# Designing a nanobody against a bacterial pyrophosphokinase

A binding site made largely of loops poses a chemical problem. Its exposed backbone and charged side chains are already satisfied by water, while the hydrophobic groups between them are best covered. A binder has to bury the greasy parts without leaving the polar ones unpaired. Here the site belongs to 2-amino-4-hydroxy-6-hydroxymethyldihydropteridine pyrophosphokinase, a bacterial enzyme of folate synthesis, and the binder is a 124-residue nanobody.

Target sequence: MRTVSVNIGTNLGDREANLRRAVDEIARSVGSTPRVSSIYESEAWGYQSDNPFFNIAVEFESDLPVGRLLDIFQRIEREAGSSSHRNADGSYADRQLDIDIVYAGDEVVDTATVVLPHPRMDKREFVLAPLCELSPGWRHPVSLLTAAEMLARLRATDKTDRK

Starting nanobody: QVQLQESGGGLVQAGGSLRLSCAASEHTYIIVSMGWFRQAPGKEREFVAAILWSNGITYYADSVKGRFTISRDNAKRTQYLQMSSLKPEDTAVYYCAALVRPRGGSSGDNDRYWGQGTQVTVSS

Backbone model:
């Protein structure tokens, strides 16, 4: 039994309803009541959309193997109507629902289908901010930084790198 | 309480080699990972290398790839950092780090421990 943390994003349709349905489906599928962050809003960039993203962190206790969790989340995405992450021209598409596993306890996984902890989490404020609301003290098993430390570093780097 | 006992620092000429070691005490704790960080005067502590304890997979900062090798001895609960082709820029206090948890604990009980540090000085 360990804590699993996921990030759920949506920028298409009724975004709050999408998030509520996803949380309910996760709770049913994993058999426990998850903790859920506030909604974090960000601009959609890198593709042709005026719809801002909503992102949340969702955390729950589970013994399920990571591969099993991935299968569950992909089913939830499909049933919500998500089928592609990119338009035909290579730009990102609006997303009905996007569920990414951020960490599972202190597991480090690097397979063709999943990399944990999420390999780009330290560069993504829309991942770190909601994560820090729930688990600011979670410590990355390789870098040994907490979620809070990663977020502080990201914000300091963004300020410097804007030049 | 886990104690980390570092050894192997010292003064070396550029191009030389050193081997650091660090043993983790307290066998009632499971080692999740171990690693090395370093801090030069006036700079922030930076990641150097890490090794996952269960499977031996290693990670390195870009500045040391190809020159430093981290390894472990499970039975001795000891990690090693072989440093080769040392440069003056490698001069720093090197800290052993470990992520551990008590036996029977979960990942939520993971805690980070630091060693006292060992000085590595590379003269030109």
């Amino acid at each position: 039994m360990r804590t699993v943390s996921v990030n759920i994003g949506t920028n298409l349709g009724d975004r709050e309803a999408n998030l509520r349905r996803a949380v309910d489906e996760i709770a049913r599928s994993v058999g426990s009541t998850p903790r859920v962050s506030s909604i974090y809003e960000s601009e959609a960039w890198g593709y042709q959309s005026d719809n801002p993203f909503f992102n949340i962190a969702v955390e729950f206790e589970s013994d399920l193997p990571v591969g099993r969790l991935l299968d569950i989340f992909q089913r939830i995405e499909r049933e919500a109507g998500s089928s592609s992450h990119r338009n035909a021209d290579g730009s990102y598409a609006d997303r009905q629902l996007d569920i990414d596993i951020v960490y599972a306890g202190d597991e480090v996984v690097d397979t063709a289908t999943v990399v944990l902890p999420h390999p780009r989490m330290d560069k993504r404020e829309f991942v770190l901010a909601p994560l820090c609301e729930l688990s600011p003290g979670w410590r990355h098993p390789v870098s040994l930084l907490t979620a809070a430390e990663m977020l502080a570093r990201l914000r300091a780097t963004d300020k410097t790198d804007r030049k | 309480q886990v104690q980390l006992q570092e050894s192997g620092g010292g003064l070396v000429q550029a191009g030389g080699s050193l081997r650091l070691s660090c043993a983790a005490s307290e066998h009632t704790y499971i080692i999740v990972s171990m690693g090395w960080f370093r801090q030069a005067p006036g700079k922030e502590r930076e990641f150097v290398a890490a090794i996952l304890w269960s499977n031996g997979i290693t990670y390195y900062a870009d500045s040391v790839k190809g020159r430093f090798t981290i390894s472990r001895d499970n039975a001795k609960r000891t990690q090693y950092l072989q440093m080769s082709s040392l440069k003056p820029e490698d001069t720093a206090v090197y800290y052993c780090a470990a992520l551990v948890r008590p036996r029977g604990g979960s990942s939520g009980d993971n805690d980070r421990y630091w060693g006292q540090g060992t000085q590595v000085t590379v003269s030109s």

All structures and binding effects described here come from computation, and none has been measured. Residues are numbered sequentially along each chain, without an antibody numbering scheme. Mutations are always in the binder, and each design is compared with the parent sequence, the best one so far.

At the start, binder V32, R101, S107 and N110 gather around target D106, with R101 forming a salt bridge. Binder F37, L52, Y59 and L99 cover a hydrophobic patch of target V108, P141, V142 and L144. Binder S33 and R112 hydrogen-bond to the backbone of target P141 and L144, respectively.

## Design 1: S106→Q/S107→N

With S106→Q/S107→N, the design ranks far lower. In the parent, CDR3 residue S106 has no lasting contact, while S107 rests against target G105 and D106. The mutant cannot be placed on the target with confidence. The larger amides may crowd this loop, but their effects cannot be separated.

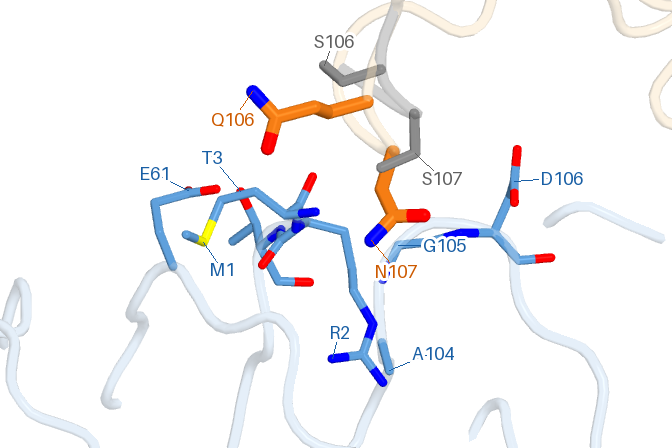
S106→Q/S107→N overlaid on the parent's pose near target R2, G105 and D106, with old side chains gray, new ones orange and target residues blue. Each close-up shows one of several predicted models, with close polar atoms joined by dashes; a bond that most other predictions lack is treated as absent in the text.

## Design 2: S33→T/N110→G

The S33→T/N110→G design is predicted to bind better. In CDR1, threonine keeps serine's hydrogen bond to the target P141 backbone. In CDR3, glycine gives up the bond from N110 to target D106, and binder S107 moves from simple contact to hydrogen bonding with both the side chain and backbone of that aspartate. Glycine may let the loop settle differently, though this pair does not show which mutation helps. Both enter the parent sequence.

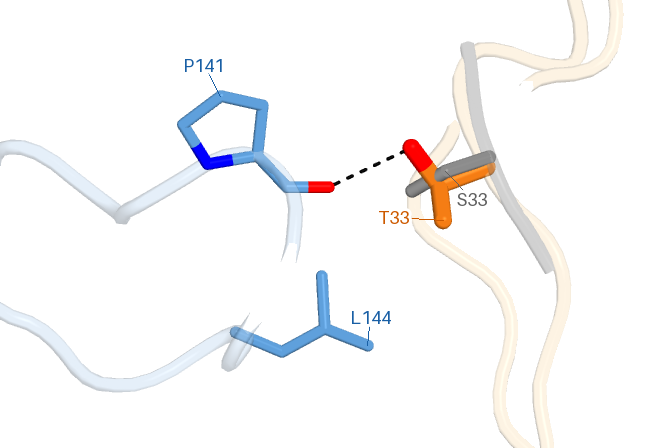
S33→T beside target P141 and L144.

## Design 3: S107→P

S107→P is predicted to bind more weakly. The proline touches target R2, but both of serine's hydrogen bonds to target D106 disappear. Proline has neither a hydroxyl nor a backbone NH to donate, which probably makes it a poor partner for an aspartate.

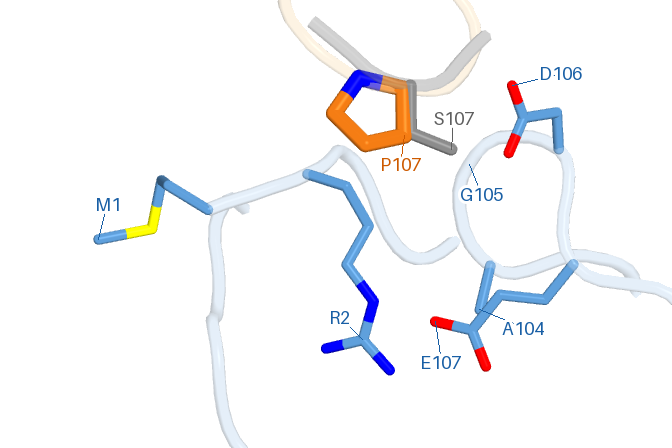
S107→P with target R2 and the stretch from A104 to E107.

## Design 4: L52→I

The CDR2 mutation L52→I ranks higher. Both isomers lie against target V108, and the differences appear around them. Binder N55 gains a hydrogen bond to that valine's backbone, binder Y59 now touches it too, and the backbone of binder G108 bonds to target D106. A salt bridge the parent makes between binder R112 and target E149 is lost.

Isoleucine branches closer to the backbone than leucine, and that shape may seat the neighboring residues better. I52 is carried forward.

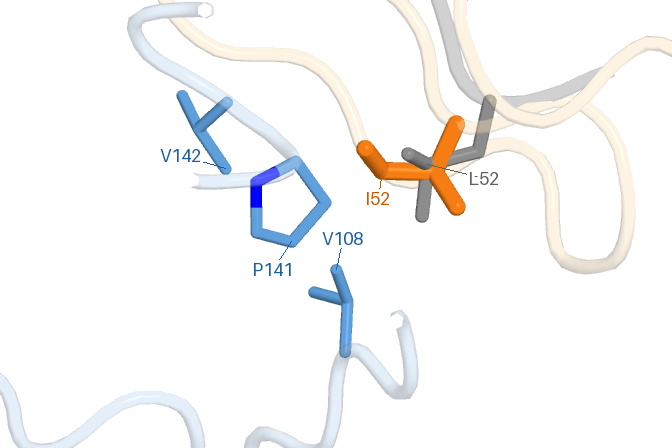
L52→I near target V108, P141 and V142.

## Design 5: S106→D

S106→D leaves the ranking essentially unchanged. Serine and aspartate alike only graze target M1, so this CDR3 position probably faces enough solvent to accommodate a charge. The parent keeps its serine.

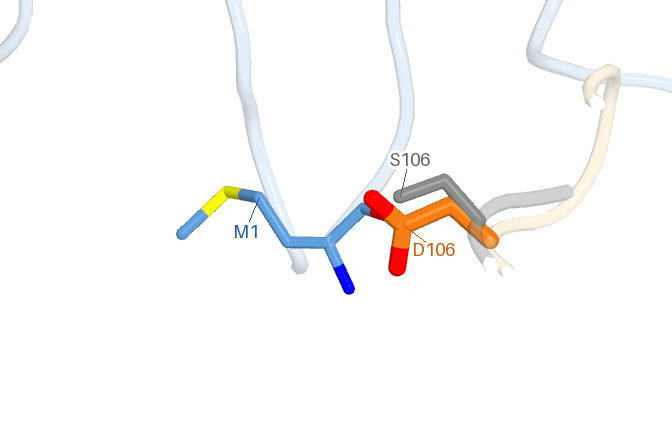
S106→D next to target M1.

## Design 6: G108→E

Predicted binding is worse with G108→E. The glycine's backbone bond to target D106 gives way to a hydrogen bond with target T3, and the new carboxylate sits near the like charge of target E61. Binder S107 still touches target G105 and D106 but loses its hydrogen bonds. Adding a side chain appears to shift the CDR3 loop off its polar contacts.

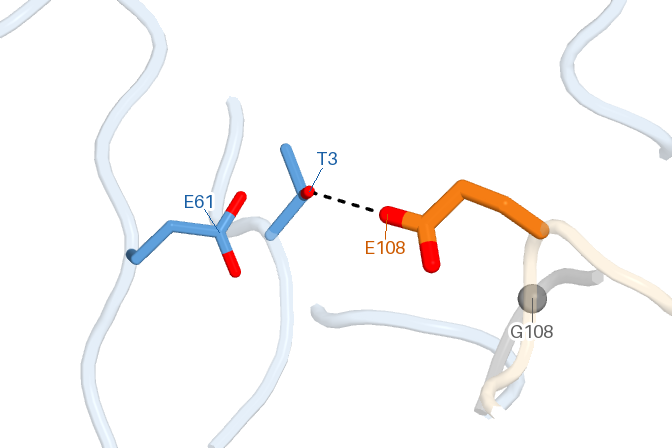
G108→E near target T3 and E61, with the parent overlaid on the new pose.

## Design 7: T33→Y

T33→Y drops the design far down the ranking. The parent's threonine bonds to the target P141 backbone and fits against P141 and L144, whereas the tyrosine version has no reliable binding pose. An aromatic ring is probably too large for a spot where a short hydroxyl side chain already reaches the target's main chain.

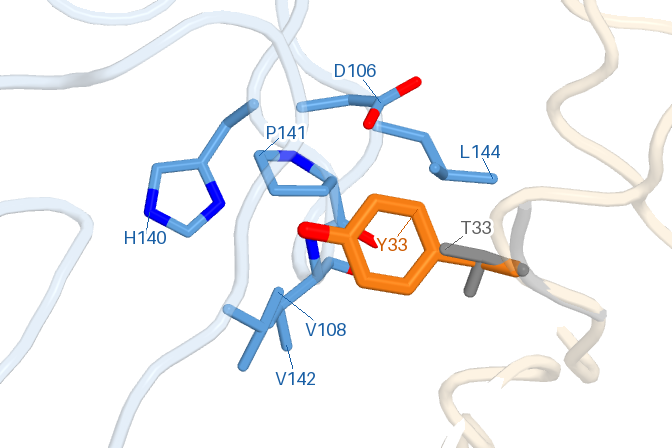
T33→Y overlaid on the parent's pose, among target V108, P141, V142 and L144.

## Design 8: V32→K/I57→Y

Together, V32→K/I57→Y are predicted to bind much more weakly. In the parent, V32 in CDR1 leans on target D106, and I57 in CDR2 just brushes target V108 and D110. Lysine near an aspartate looks attractive, but binder R101 already supplies a positive partner there. The mutant's placement is too uncertain to show which change causes the trouble.

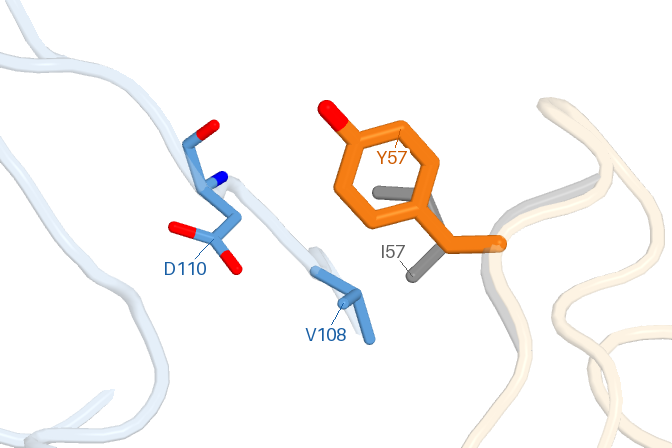
I57→Y overlaid on the parent's pose beside target V108 and D110.

## Design 9: Y59→M/S107→H

Y59→M/S107→H ranks far below the parent. Y59 in CDR2 normally spans target V108 and V142, while S107 touches target R2 and bonds to D106. No convincing complex emerges for the mutant. Methionine lacks the ring's flat face and histidine is much bulkier than serine, so either could be responsible.

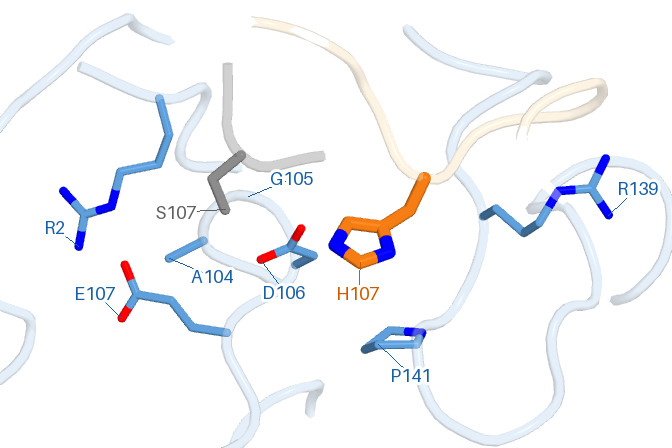
S107→H overlaid on the parent's pose near target R2, G105 and D106.

## Design 10: G108→N

G108→N is predicted to bind far worse. Asparagine touches and hydrogen-bonds to target T3, but the bonds from binder positions 107 and 108 to target D106 vanish, and binder T33 leaves target L144. Since a neutral side chain disrupts the same bonds as glutamate, charge is unlikely to be the whole explanation. The loop may need glycine's small size or backbone freedom.

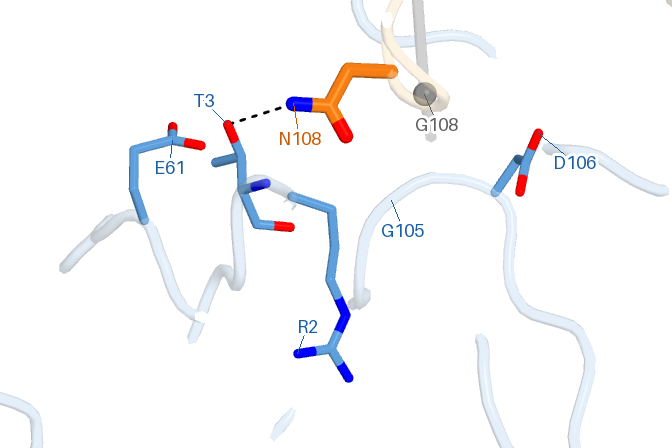
G108→N with target R2, T3, E61, G105 and D106.

## Design 11: Y59→R

On its own, Y59→R ranks much lower. Tyrosine's contacts with target V108 and V142 have no dependable counterpart, because the model no longer settles on a pose. A flexible, charged side chain is plausibly a poor cover for two valines.

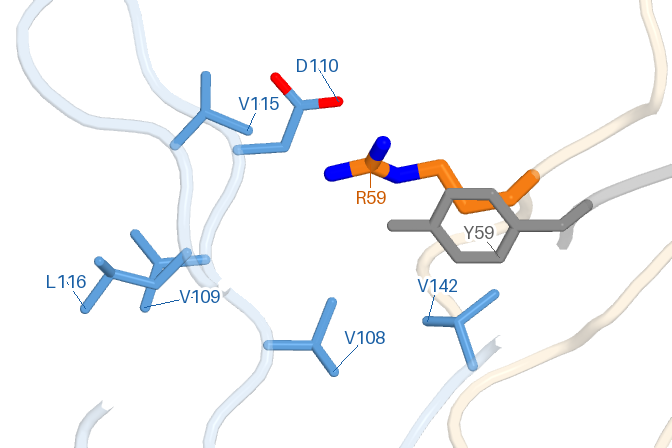
Y59→R near target V108, D110 and V142.

## Design 12: G108→K

With G108→K, predicted binding is much weaker. The lysine ends up near another positive residue, target R35, and binder positions 107 and 108 again lose their bonds to target D106. Binder R112 regains its salt bridge with target E149, which is not enough to compensate. Acidic, neutral and basic replacements have all cost the same bonds, suggesting a problem of loop geometry.

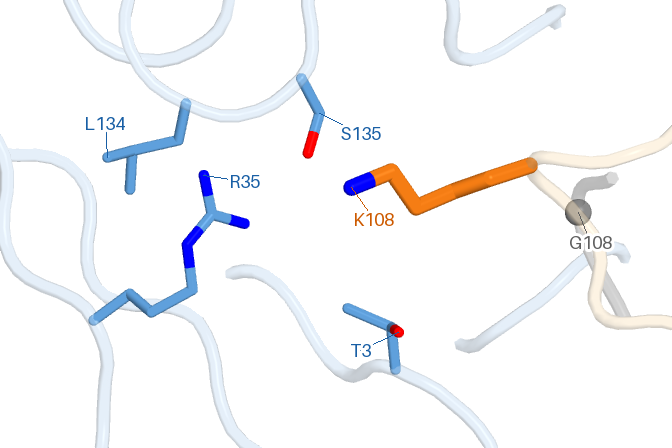
G108→K near target T3 and R35, with the parent overlaid on the new pose.

## Design 13: S107→N/R112→F

The pair S107→N/R112→F ranks far lower. Asparagine only skims target R2, T3, G105 and D106, without serine's hydrogen bonds. At CDR3 position 112, phenylalanine keeps contact with target R139 and L144 and removes the like-charge pairing with R139, but forfeits the bond to the L144 backbone.

Binder N55 and Y59 also let go of target V108, and binder G108 loses target D106. The interface seems to loosen broadly, and neither mutation can be singled out.

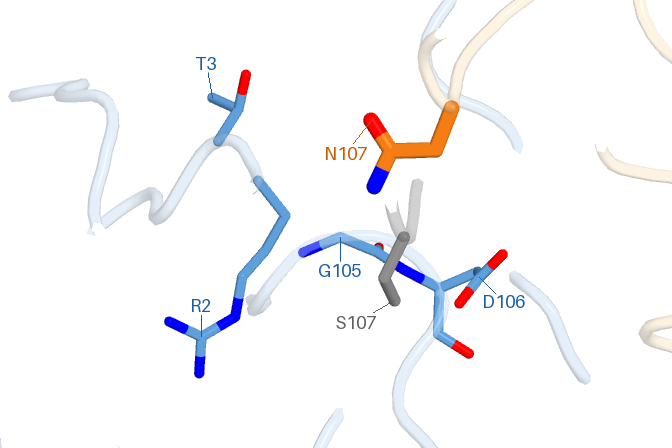
S107→N near target R2, T3, G105 and D106, with the parent overlaid on the new pose.

## Design 14: A50→Y

A50→Y is predicted to bind far more weakly. This CDR2 alanine makes only slight contact with target V142, which might suggest room to grow, yet the tyrosine mutant has no trustworthy pose. The gap is probably much smaller than a ring.

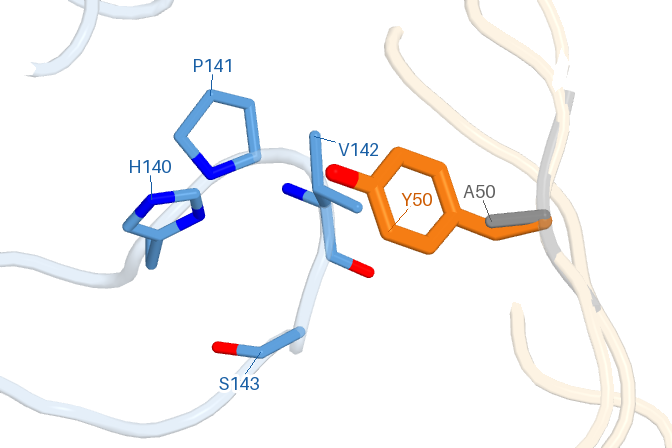
A50→Y overlaid on the parent's pose beside target H140 through S143.

## Design 15: Y59→F/G108→L

Y59→F/G108→L falls far below the parent in rank. Phenylalanine preserves the contacts with target V108 and V142, and binder F47 also reaches V142. Leucine meets target W138 and binder S107 touches target G105, but the bonds from positions 107 and 108 to target D106 are gone. The resemblance to the other glycine replacements points to leucine as the likelier cause, although Y59→F is not tested alone.

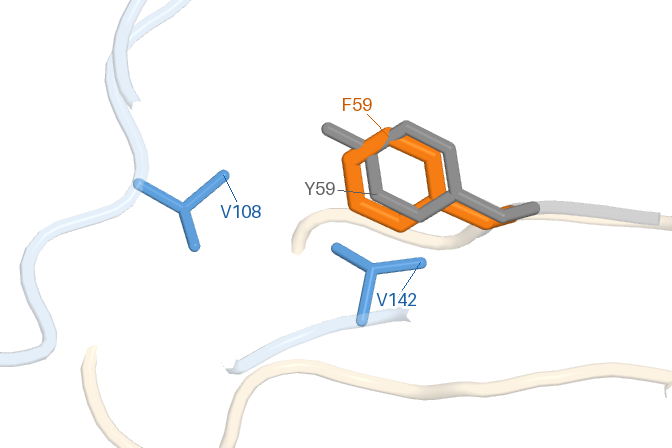
Y59→F against target V108 and V142.

## Design 16: T33→S

Restoring the original residue with T33→S is predicted to give tighter binding. Serine keeps the hydrogen bond to the target P141 backbone and sheds threonine's additional contacts with P141 and L144, while framework residue F47 of the binder comes to rest on target V142. Removing the methyl group may let the surfaces sit closer.

S33 joins the parent sequence. This result also suggests that N110→G drives the gain in design 2, although position 52 has changed since then.

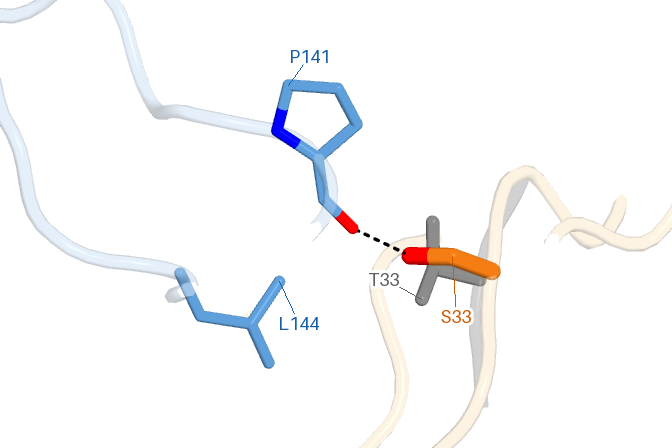
T33→S beside target P141 and L144.

## Design 17: S107→L

S107→L ranks lower. Leucine maintains contact with target R2 but loses serine's bonds to target D106, and the backbone bond from binder G108 goes too. As with proline, nonpolar contact seems a poor substitute for a small hydroxyl beside the aspartate.

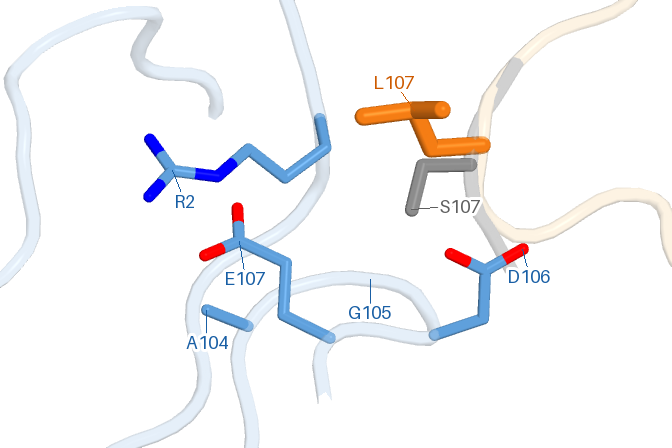
S107→L with target R2 and the stretch from A104 to E107.

## Design 18: I52→N

For I52→N, the prediction is much worse binding. Isoleucine sits against target V108, and with asparagine no pose can be assigned confidently. The two are fairly close in size, so the likely problem is placing a polar amide against a hydrocarbon surface that both leucine and isoleucine can cover.

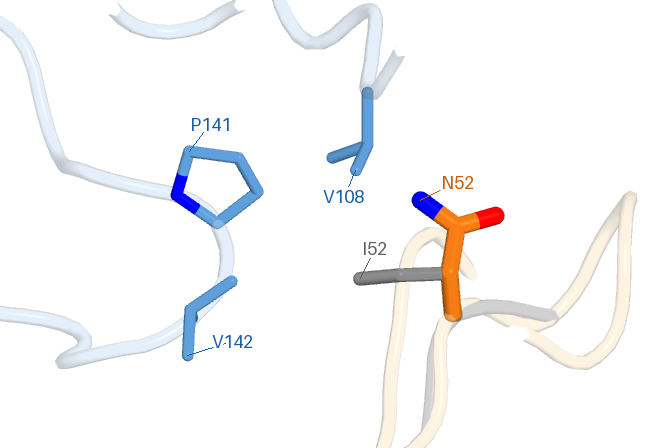
I52→N overlaid on the parent's pose near target V108, P141 and V142.

## The best design

Design 16 is the best overall. It differs from the start only by L52→I/N110→G, yet ranks far higher and has a confidently predicted interface.

Its sequence: QVQLQESGGGLVQAGGSLRLSCAASEHTYIIVSMGWFRQAPGKEREFVAAIIWSNGITYYADSVKGRFTISRDNAKRTQYLQMSSLKPEDTAVYYCAALVRPRGGSSGDGDRYWGQGTQVTVSS

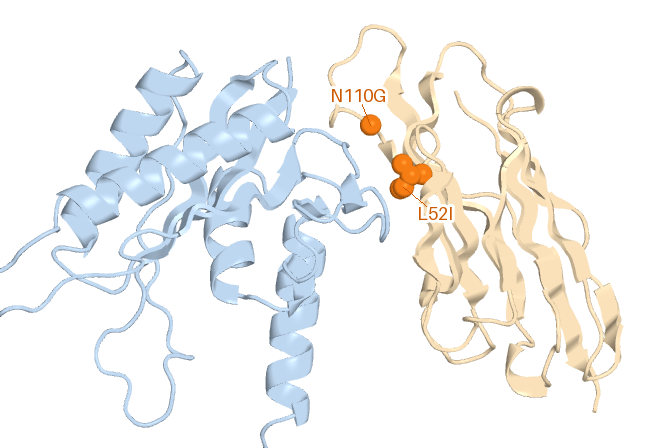
The whole complex, with the target pale blue, the binder pale orange and the side chains that differ from the start as orange spheres.

## What this target wants from a binder

The predictions favor a close polar fit around target D106. Binder R101 provides the salt bridge, V32 rests alongside, and S107 and the G108 backbone supply hydrogen bonds. Keep a small hydroxyl at binder position 107 and glycine at 108, with glycine apparently helpful at 110 as well. Binder position 106 is more forgiving, at least of aspartate.

Over target V108, P141, V142 and L144, the predictions favor hydrophobic side chains of the right shape: isoleucine at binder position 52 and an aromatic ring at 59, supported by F37, F47 and L99. Binder S33, N55 and R112 pair with the exposed target backbone in this patch, with serine preferred to threonine at 33.

In the binder, avoid large rings at 33 and 50, a polar amide at 52 and a positive charge at 59. Above all, be wary of new contacts that cost the hydrogen bonds to target D106, since every such trade here is predicted to weaken binding.